The target is a GrpB family protein from Bacillota.

Target sequence: MRRVQVNLYDETWPLRYEAERKKLERIFQSEVIDIFHIGSTSVAGLKAKPVIDIMLIVKDIERVDQRNQQMRMINYEPKGEHGMIGRRFFQKGGNQRTHHVHVFEQGDSNVTRHLAFRDYLCSHSEVRKEYGNLKHRLAMQFPNDFDSYIEGKSQFVSEIEKKAMKWCESH

Starting binder sequence: RLEELLAYLNNEEALKLLEKALEDYYDNAEFLGPNAIKALGRVAKDIFKKFGVKITEKEGEEFAKRFIEIDREKQ

The two are predicted to dock like this:
């Protein structure tokens, strides 16, 4: 049975991101275009599952596979595309998941989408509060039913993604 | 065709791989958003290939939806 985990915002989440960012810079060196903290843990004040999502933007996605052993040496499991074409995905923490690294090639549309979502929530406190409250209510209602938790917020997330993309185009 | 794929849930090795894929789906669904089910379908497609079963992305997605429903019913 899968436990729904939604925590209050933890002020250490940016520090945990930064620690991994430095390691990724050393491993990928000149391949790095940019590295971002993304997902709900990147939005100050937002309730979130305590897993740090990191987006690594690289010059050539096919060269990422050459770094799989170095990633294992810092405790990431390489997962290849893991169901998202053009991504490389890495997981840290095993069953006690702590970090995800999502690697995209420069120009991938997923880069803009995730940054827009993050930036929109950072800039719109009312939306951020509403989303955090929705997550809290769903976690209380479905503490051991992750599917119902995800389904309950899916429309809200979809609507915010659309608004975020439109908002970023005008800014 | 879906029934044929679901029969693999009775195969111990296949079930182990498919359940791990489902756990990863739950871990990543918030990040993946509307693409989450499609992603699970692609992972399932890769798993079925290991058992000599070639399926389309659409068939993988149909399997993923049903697999999630089956898992939801256990809860």
């Amino acid at each position: 049975m899968r436990r729904v985990q939604v925590n209050l915002y933890d002020e250490t989440w940016p520090l945990r991101y930064e620690a991994e960012r430095k390691k990724l810079e050393r491993i990928f060196q000149s391949e790095v275009i940019d590295i971002f903290h993304i997902g709900s843990t990147s939005v100050a004040g937002l309730k979130a599952k305590p897993v740090i999502d990191i987006m690594l933007i690289v010059k050539d996605i096919e060269r990422v596979d050459q770094r799989n052993q170095q990633m294992r040496m810092i405790n990431y499991e390489p997962k290849g595309e893991h169901g998202m074409i053009g991504r490389r995905f890495f997981q840290k923490g095993g069953n006690q998941r702590t970090h995800h690294v999502h690697v995209f090639e420069q120009g991938d549309s997923n880069v803009t989408r995730h940054l827009a979502f993050r930036d929109y929530l950072c800039s719109h406190s009312e939306v951020r509060k509403e989303y955090g409250n929705l997550k809290h209510r769903l976690a209380m209602q479905f503490p051991n039913d992750f599917d119902s938790y995800i389904e309950g917020k899916s429309q809200f997330v979809s609507e915010i993604e659309k608004k975020a993309m439109k908002w970023c185009e005008s800014h | 065709r879906l029934e044929e794929l679901l029969a693999y849930l009775n195969n111990e090795e296949a079930l182990k791989l498919l359940e791990k894929a489902l756990e990863d789906y739950y871990d990543n669904a918030e990040f993946l958003g509307p693409n989450a089910i499609k992603a699970l379908g692609r992972v399932a497609k890769d798993i079925f290939k290991k058992f000599g079963v070639k399926i389309t992305e659409k068939e993988g997605e149909e399997f993923a939806k049903r697999f999630i429903e089956i898992d939801r019913e256990k809860q």

The structures described here are computed models, and every reported effect on binding is likewise a calculated estimate of the interface, not a laboratory measurement.

### Trial 1: Asp27→Ala and Asn28→Gln

The first trial paired two neighboring mutations in the binder's helix 2, Asp27→Ala and Asn28→Gln. Their likely combined effect was that binding got stronger, and both were carried forward. Binder Asp27 had formed salt bridges with target Lys49 and Arg97, and Ala27 kept only slight contact there. Asn28 had packed against target Phe89. Gln28 kept that contact and added a hydrogen bond to target Arg87, probably because its side chain is longer. Binder Asp24 still offered Arg97 a negative partner, which may have softened the loss at position 27. The trial does not separate the two contributions.

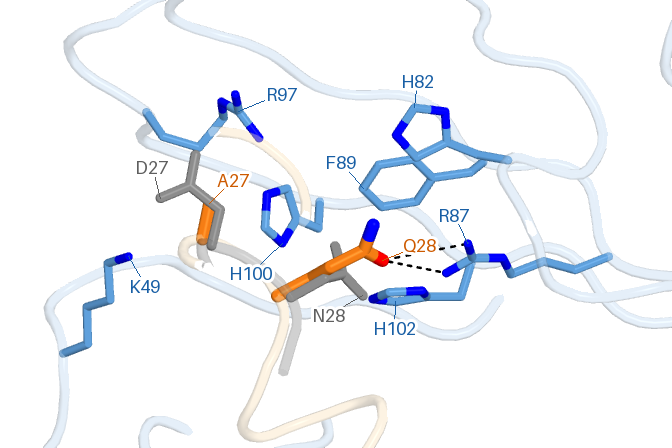
Asp27→Ala and Asn28→Gln near target Arg87, Phe89 and Arg97, with the old side chains in gray, the new ones in orange and the target's residues in blue. Each close-up shows one of several predicted models, with close polar atoms joined by dashes; the text follows the consensus of the predictions, so the two can differ.

### Trial 2: Ala39→Asp and Asp71→Lys

This trial joined Ala39→Asp in helix 3 with Asp71→Lys in helix 4. Following the two mutations, the target was predicted to be bound worse than by the working design, which stayed unchanged. Asp39 still packed against target Gly83, as Ala39 had. At position 71, a salt bridge with target Arg2 disappeared, and Lys71 found no lasting contact. A positive side chain facing a positive arginine is a plausible cause, but the binder also shifted on the target, and Asp24 lost its contacts with target His82. The share due to Asp39 is unknown.

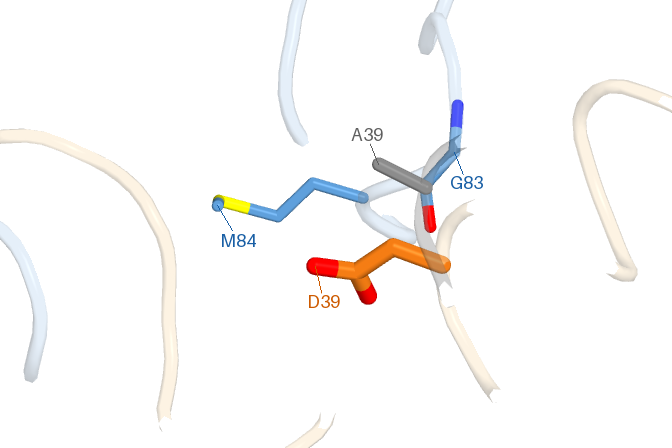
Ala39→Asp beside target Gly83 and Met84.

### Trial 3: Glu30→Tyr and Ala39→Ile

Here Glu30→Tyr, in helix 2, was combined with Ala39→Ile, in helix 3. With both made, binding to the target was likely to be much poorer, and neither was kept. Glu30 had been hydrogen-bonded to target Tyr131 and salt-bridged to target Lys135 and Lys153. Tyr30 instead formed hydrogen bonds with target Tyr149 and Lys153 and packed against Lys153. Ile39 touched Met84 as well as Gly83 on the target. The likeliest reason for the drop is that a neutral tyrosine cannot replace a negative charge between two lysines, though Ile39 may have contributed.

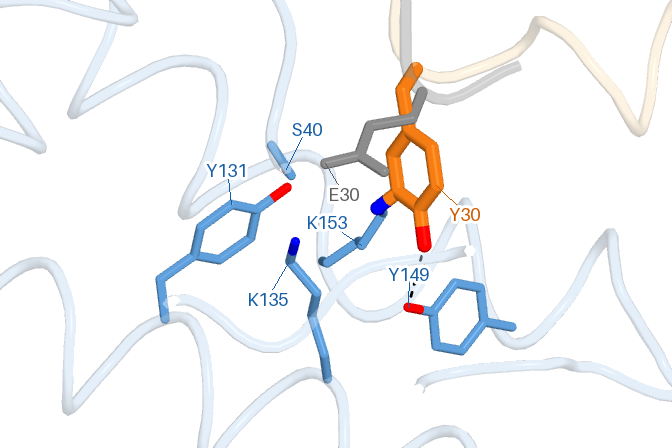
Glu30→Tyr among target Tyr131, Lys135, Tyr149 and Lys153.

### Trial 4: Gln28→Lys and Ala39→Tyr

The next pair was Gln28→Lys in helix 2 and Ala39→Tyr in helix 3. The likely effect of the two together was that binding got much weaker, so the working design kept Gln28 and Ala39. Gln28 had been hydrogen-bonded to target Arg87 while resting on target Phe89. The model did not place either new side chain reliably, so their contacts cannot be read. One possible factor is repulsion between Lys28 and nearby Arg87, both positive. The bulk of Tyr39 may also have mattered, and the trial cannot apportion the loss.

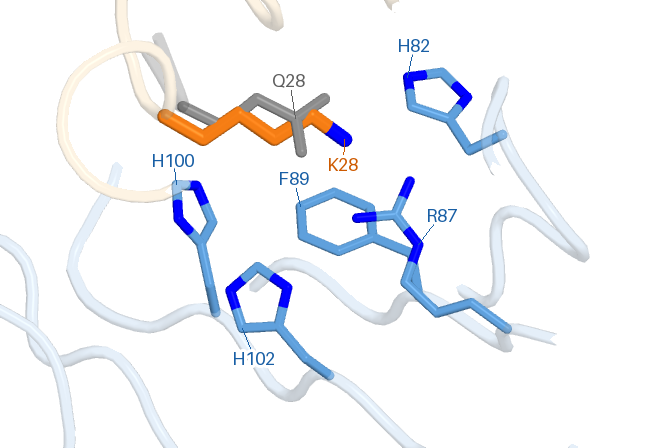
Gln28→Lys near target His82, Arg87 and Phe89.

### Trial 5: Ala27→Pro and Ile68→Met

Ala27→Pro, in helix 2, was tried alongside Ile68→Met, in helix 4. Following these mutations, the target was predicted to be bound about as well as by the working design, and neither was adopted. Pro27 packed against target Arg97, where Ala27 had made only passing contact. Met68 likewise settled more firmly on target Asp147 than Ile68 had. Elsewhere, Gln28 gained a hydrogen bond to target His82, but Asp24 lost its contacts with that same histidine, and Leu22 came away from target Arg2. These gains and losses may simply have offset one another.

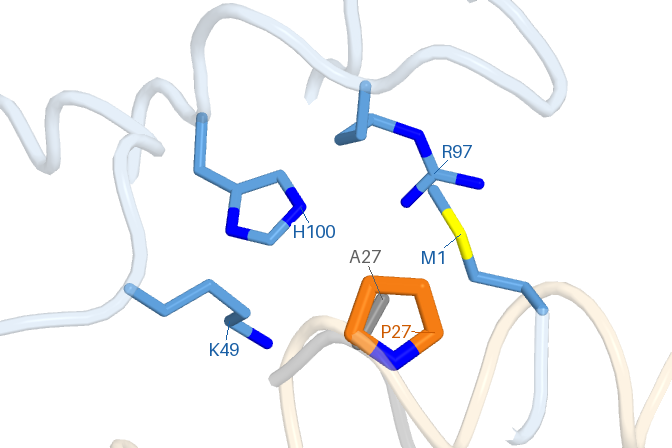
Ala27→Pro near target Lys49, Arg97 and His100.

### Trial 6: Glu57→Tyr

A single mutation followed in helix 4, Glu57→Tyr. With it in place, binding to the target was likely to be poorer, and Glu57 was retained. Both the old and the new side chain only grazed target Ile85, so the added aromatic ring brought no real packing. The one other recorded change was that binder Leu22 no longer packed against target Arg2. The contacts do not clearly explain the result. Added size at the rim of an interface is of little use unless the target offers a surface to receive it.

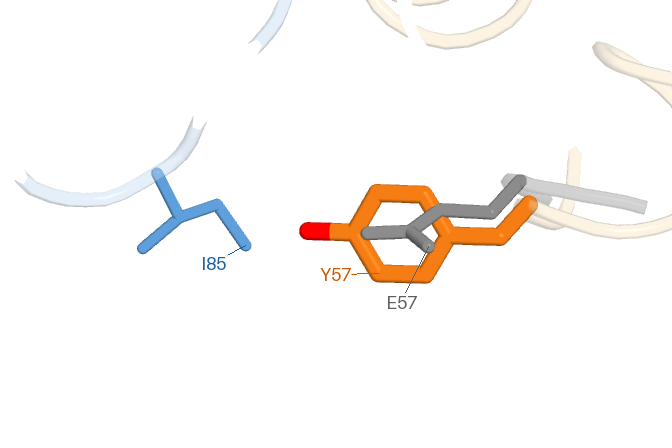
Glu57→Tyr beside target Ile85.

### Trial 7: Ala36→Tyr

Ala36→Tyr changed a small residue in helix 3 that had no lasting contact with the target. The likely effect of the mutation was that binding got stronger, and Tyr36 joined the working design. The new side chain formed a hydrogen bond with target Asp147 and packed against target Ile150. Tyrosine suits such a mixed site, since its hydroxyl is polar and its ring is largely nonpolar. The inferred benefit outweighed two losses elsewhere: Leu22's packing against target Arg2 and Asp24's hydrogen bond to target His82.

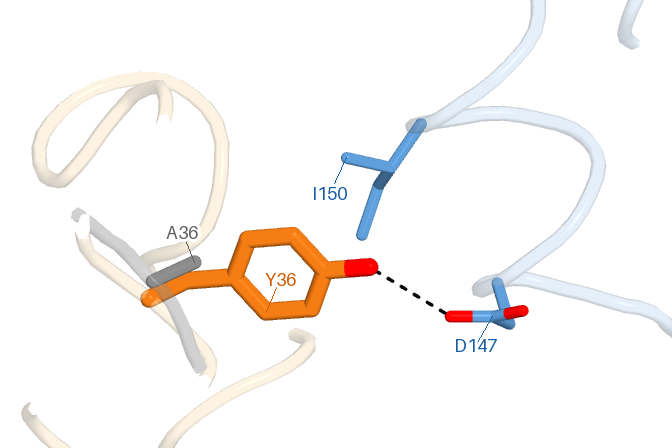
Ala36→Tyr with target Asp147 and Ile150.

### Trial 8: Phe31→Leu and Arg42→Asp

This trial combined Phe31→Leu in helix 2 with Arg42→Asp in helix 3. Following both, the target was predicted to be bound much worse than by the working design, which kept Phe31 and Arg42. Phe31 had packed against target Ile38, Met84, His102, Phe104 and His114. Leu31 lost Met84 and Phe104, although it touched Asp53 and its backbone formed a hydrogen bond with Arg113. Arg42 had been hydrogen-bonded to the backbone of target Gly83 and packed against Gly83 and Ile85, whereas Asp42 made only faint contact with Gly83. Both replacements were smaller and probably filled less of the interface, but their effects cannot be divided.

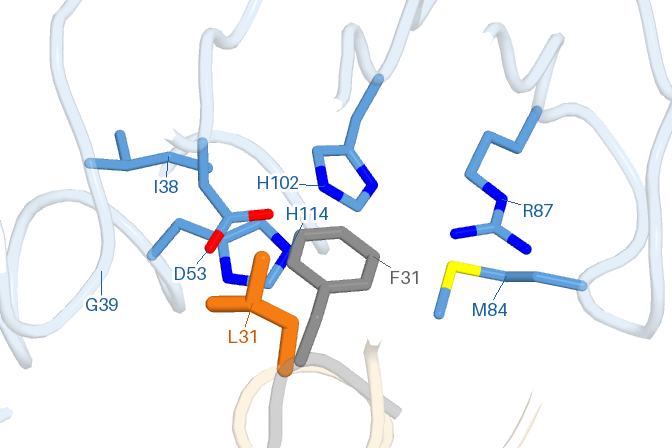
Phe31→Leu among target Ile38, Asp53, Met84, His102 and His114.

### Trial 9: Glu23→Arg

Glu23→Arg reversed the charge of a residue in helix 2. With this mutation, binding to the target was likely to be much poorer, and Glu23 stayed. Glu23 had both packed against target Arg2 and formed a salt bridge with it. Arg23 still packed there, but the salt bridge was gone, and two positive groups now lay side by side. Their repulsion is the probable cause. Other contacts changed too: Asp24 lost its salt bridge with target Lys79, and Phe31 moved off target Met84 and Phe104.

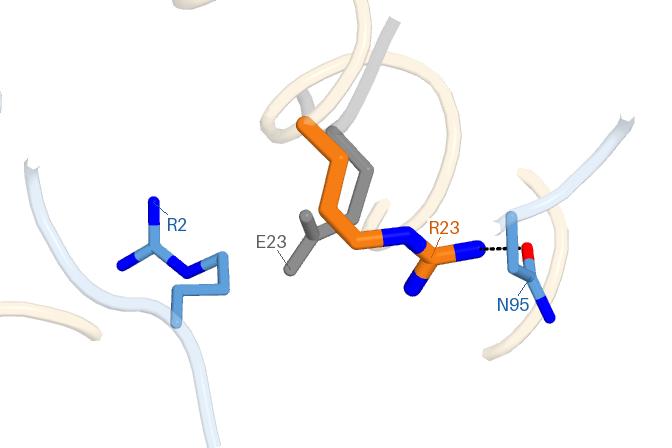
Glu23→Arg near target Arg2 and Asn95.

### Trial 10: Ala39→Val

Position 39 in helix 3 was next changed on its own, by Ala39→Val. The likely effect was that binding got neither stronger nor weaker, and Ala39 remained in the working design. Both side chains packed against target Gly83, and no other contact was recorded as changing. Valine is only modestly larger than alanine and equally nonpolar, which fits the neutral result. The trial suggests that this position accepts a slightly larger nonpolar residue without gaining from it in this setting.

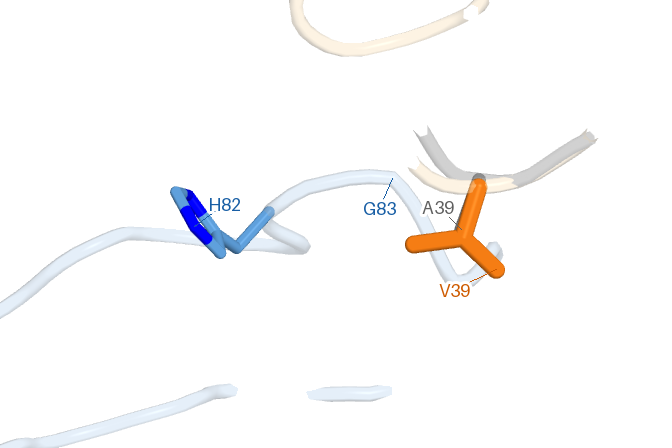
Ala39→Val beside target His82 and Gly83.

### Trial 11: Ile68→Val and Arg72→Lys

Two helix 4 residues changed together, Ile68→Val and Arg72→Lys. Following them, the target was predicted to be bound better than by the working design, and both were carried forward. Val68 packed against target Asp147 just as Ile68 had. Arg72 had packed against target Asp145 and formed a salt bridge with Asp147. Lys72 formed salt bridges with both aspartates and a hydrogen bond with target Ser148. That fuller pairing of opposite charges is the likelier source of the gain, though Val68 was never tested alone. Nearby, Gln28 also came to rest on target His100.

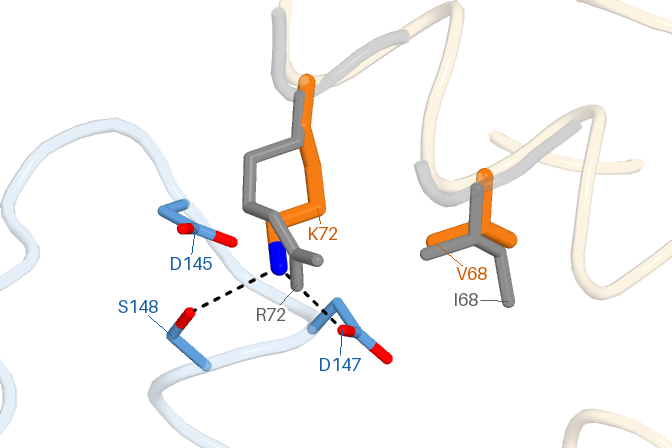
Ile68→Val and Arg72→Lys near target Asp145, Asp147 and Ser148.

### Trial 12: Asp46→Ala

Asp46→Ala removed a charge from helix 3 at a site with no lasting target contact. With the mutation made, binding to the target was likely to be poorer, so Asp46 was kept. Ala46 did not touch the target either. At a distance, Glu30 exchanged its hydrogen bond with target Tyr149 for one with Tyr131, and Gln28 lost its packing against target His100. These small shifts do not account for the result convincingly. It remains a reminder that a residue outside the interface can still affect the prediction.

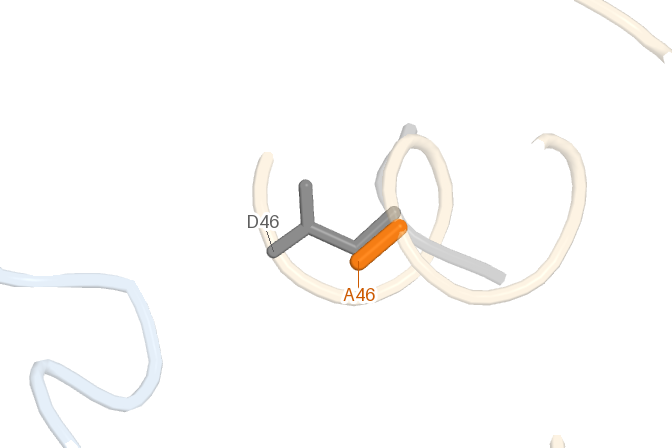
Asp46→Ala, with no target residue close enough to be drawn.

### Trial 13: Glu73→Ala

Glu73→Ala, in helix 4, likewise altered a residue without steady contact with the target. The likely effect was that binding got neither stronger nor weaker, and Glu73 was retained. Neither side chain engaged the target, and no contact changed elsewhere. The simplest reading is that this side chain plays little part in the modelled interface. Compared with Asp46, it shows that noncontacting positions cannot all be treated alike.

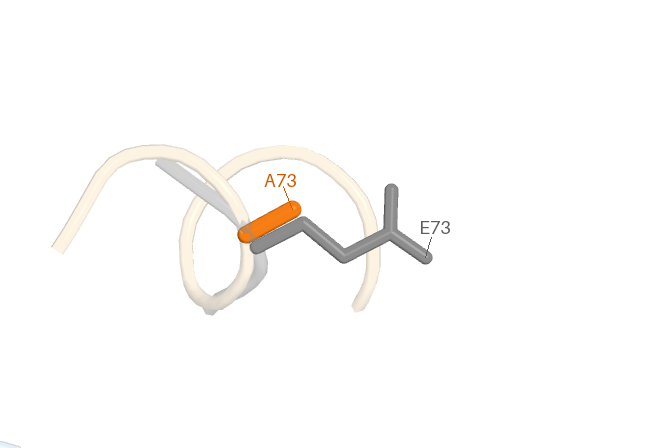
Glu73→Ala, with no target residue close enough to be drawn.

### Trial 14: Lys38→Pro and Ala39→Val

Lys38→Pro and Ala39→Val altered adjacent residues in helix 3. Following the pair, the target was predicted to be bound worse than by the working design, and neither mutation was kept. Neither Lys38 nor Pro38 had steady target contact, while Val39 packed against target Gly83 as Ala39 had. Since Val39 alone had been neutral in an earlier background, Pro38 is the likelier problem, perhaps because proline often disturbs a helix. Tyr25 also lost its packing against target His82 and its hydrogen bond to that residue's backbone.

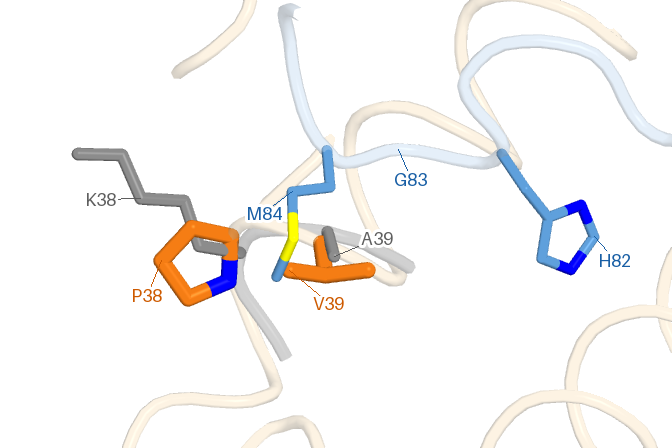
Lys38→Pro and Ala39→Val near target His82, Gly83 and Met84.

### Trial 15: Phe31→Val and Val68→Tyr

Phe31→Val in helix 2 was paired with Val68→Tyr in helix 4. With both in place, binding to the target was likely to be much poorer, and the working design was left as it was. Val31 lost Phe31's packing against target Ile38, Met84 and Phe104, keeping His102 and His114 and adding Asp53. Its backbone also formed a hydrogen bond with target Arg113. Tyr68 still packed against target Asp147. The smaller, nonaromatic side chain at position 31 probably left the hydrophobic site underfilled, but Tyr68 cannot be cleared of blame.

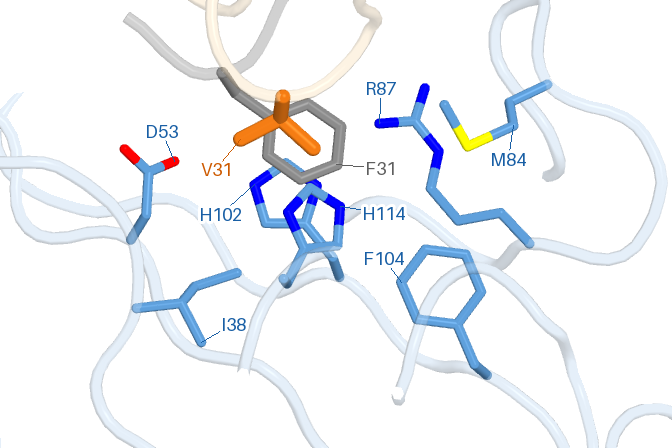
Phe31→Val among target Ile38, Met84, His102, Phe104 and His114.

### Trial 16: Tyr25→Ile and Ala39→Val

This trial brought together Tyr25→Ile in helix 2 and Ala39→Val in helix 3. Their likely combined effect was that binding got stronger, and both entered the working design. Tyr25 had packed against target His82 and formed hydrogen bonds to the backbone of His82 and Gly83. Ile25 kept only the packing. Val39 touched target Met84 as well as Gly83. Extra nonpolar contact may have helped, but Glu30 also lost its salt bridge with target Lys153, so the contacts give no complete explanation. The neutral result for Val39 alone came from an earlier background and does not settle which mutation mattered.

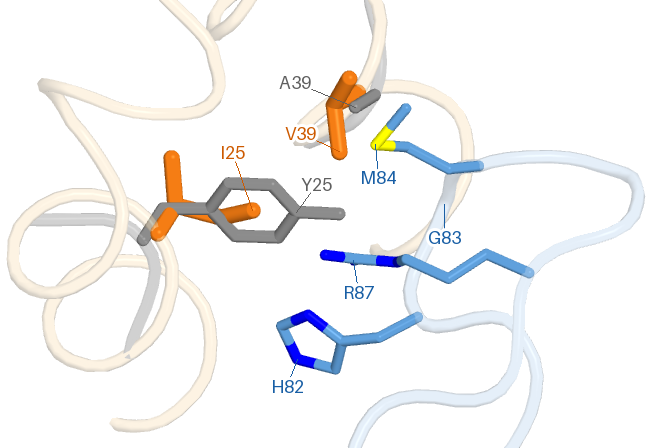
Tyr25→Ile and Ala39→Val near target His82, Gly83 and Met84.

### The final design

The design from Trial 16 was the overall best, with predicted binding far stronger than that of the starting design. It carried Ile25, Ala27, Gln28, Tyr36, Val39, Val68 and Lys72.

Final binder sequence: RLEELLAYLNNEEALKLLEKALEDIYAQAEFLGPNYIKVLGRVAKDIFKKFGVKITEKEGEEFAKRFVEIDKEKQ

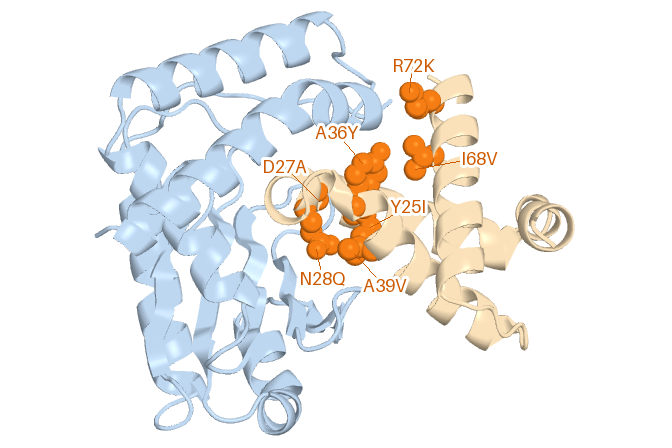
The whole final complex, with the target in pale blue, the binder in pale orange and the side chains that differ from the start as orange spheres.

### What this target wants from a binder

The predictions favor a binder whose helix 2 carries much of the interface. Position 31 calls for a large aromatic residue: Phe31 fills a site lined by target Ile38, Met84, His102, Phe104 and His114, and both trials with smaller replacements fared much worse, though each included a second mutation. Negative charge is favored at position 23, facing target Arg2, and probably at position 30, near target Lys135. Asp24 similarly pairs with target Lys79 and Arg97. At position 28, glutamine appears to suit target Arg87 and Phe89, whereas lysine came with a large loss in a paired trial.

In helix 3, tyrosine at position 36 has the clearest support, because it was tested alone and meets both target Asp147 and Ile150. Position 39 is best kept small and nonpolar: valine was tolerated, while aspartate, isoleucine and tyrosine appeared only in pairs that fared worse. Arg42 is worth keeping for its contact with the backbone of target Gly83. In helix 4, a positive residue at position 72 suits target Asp145 and Asp147, and Asp71 suits target Arg2.

The main things to avoid are positive charge beside target Arg2 or Arg87, the loss of aromatic bulk at position 31, and proline at position 38. The predictions also advise caution with residues that touch nothing, since Asp46 seemed to matter where Glu73 did not.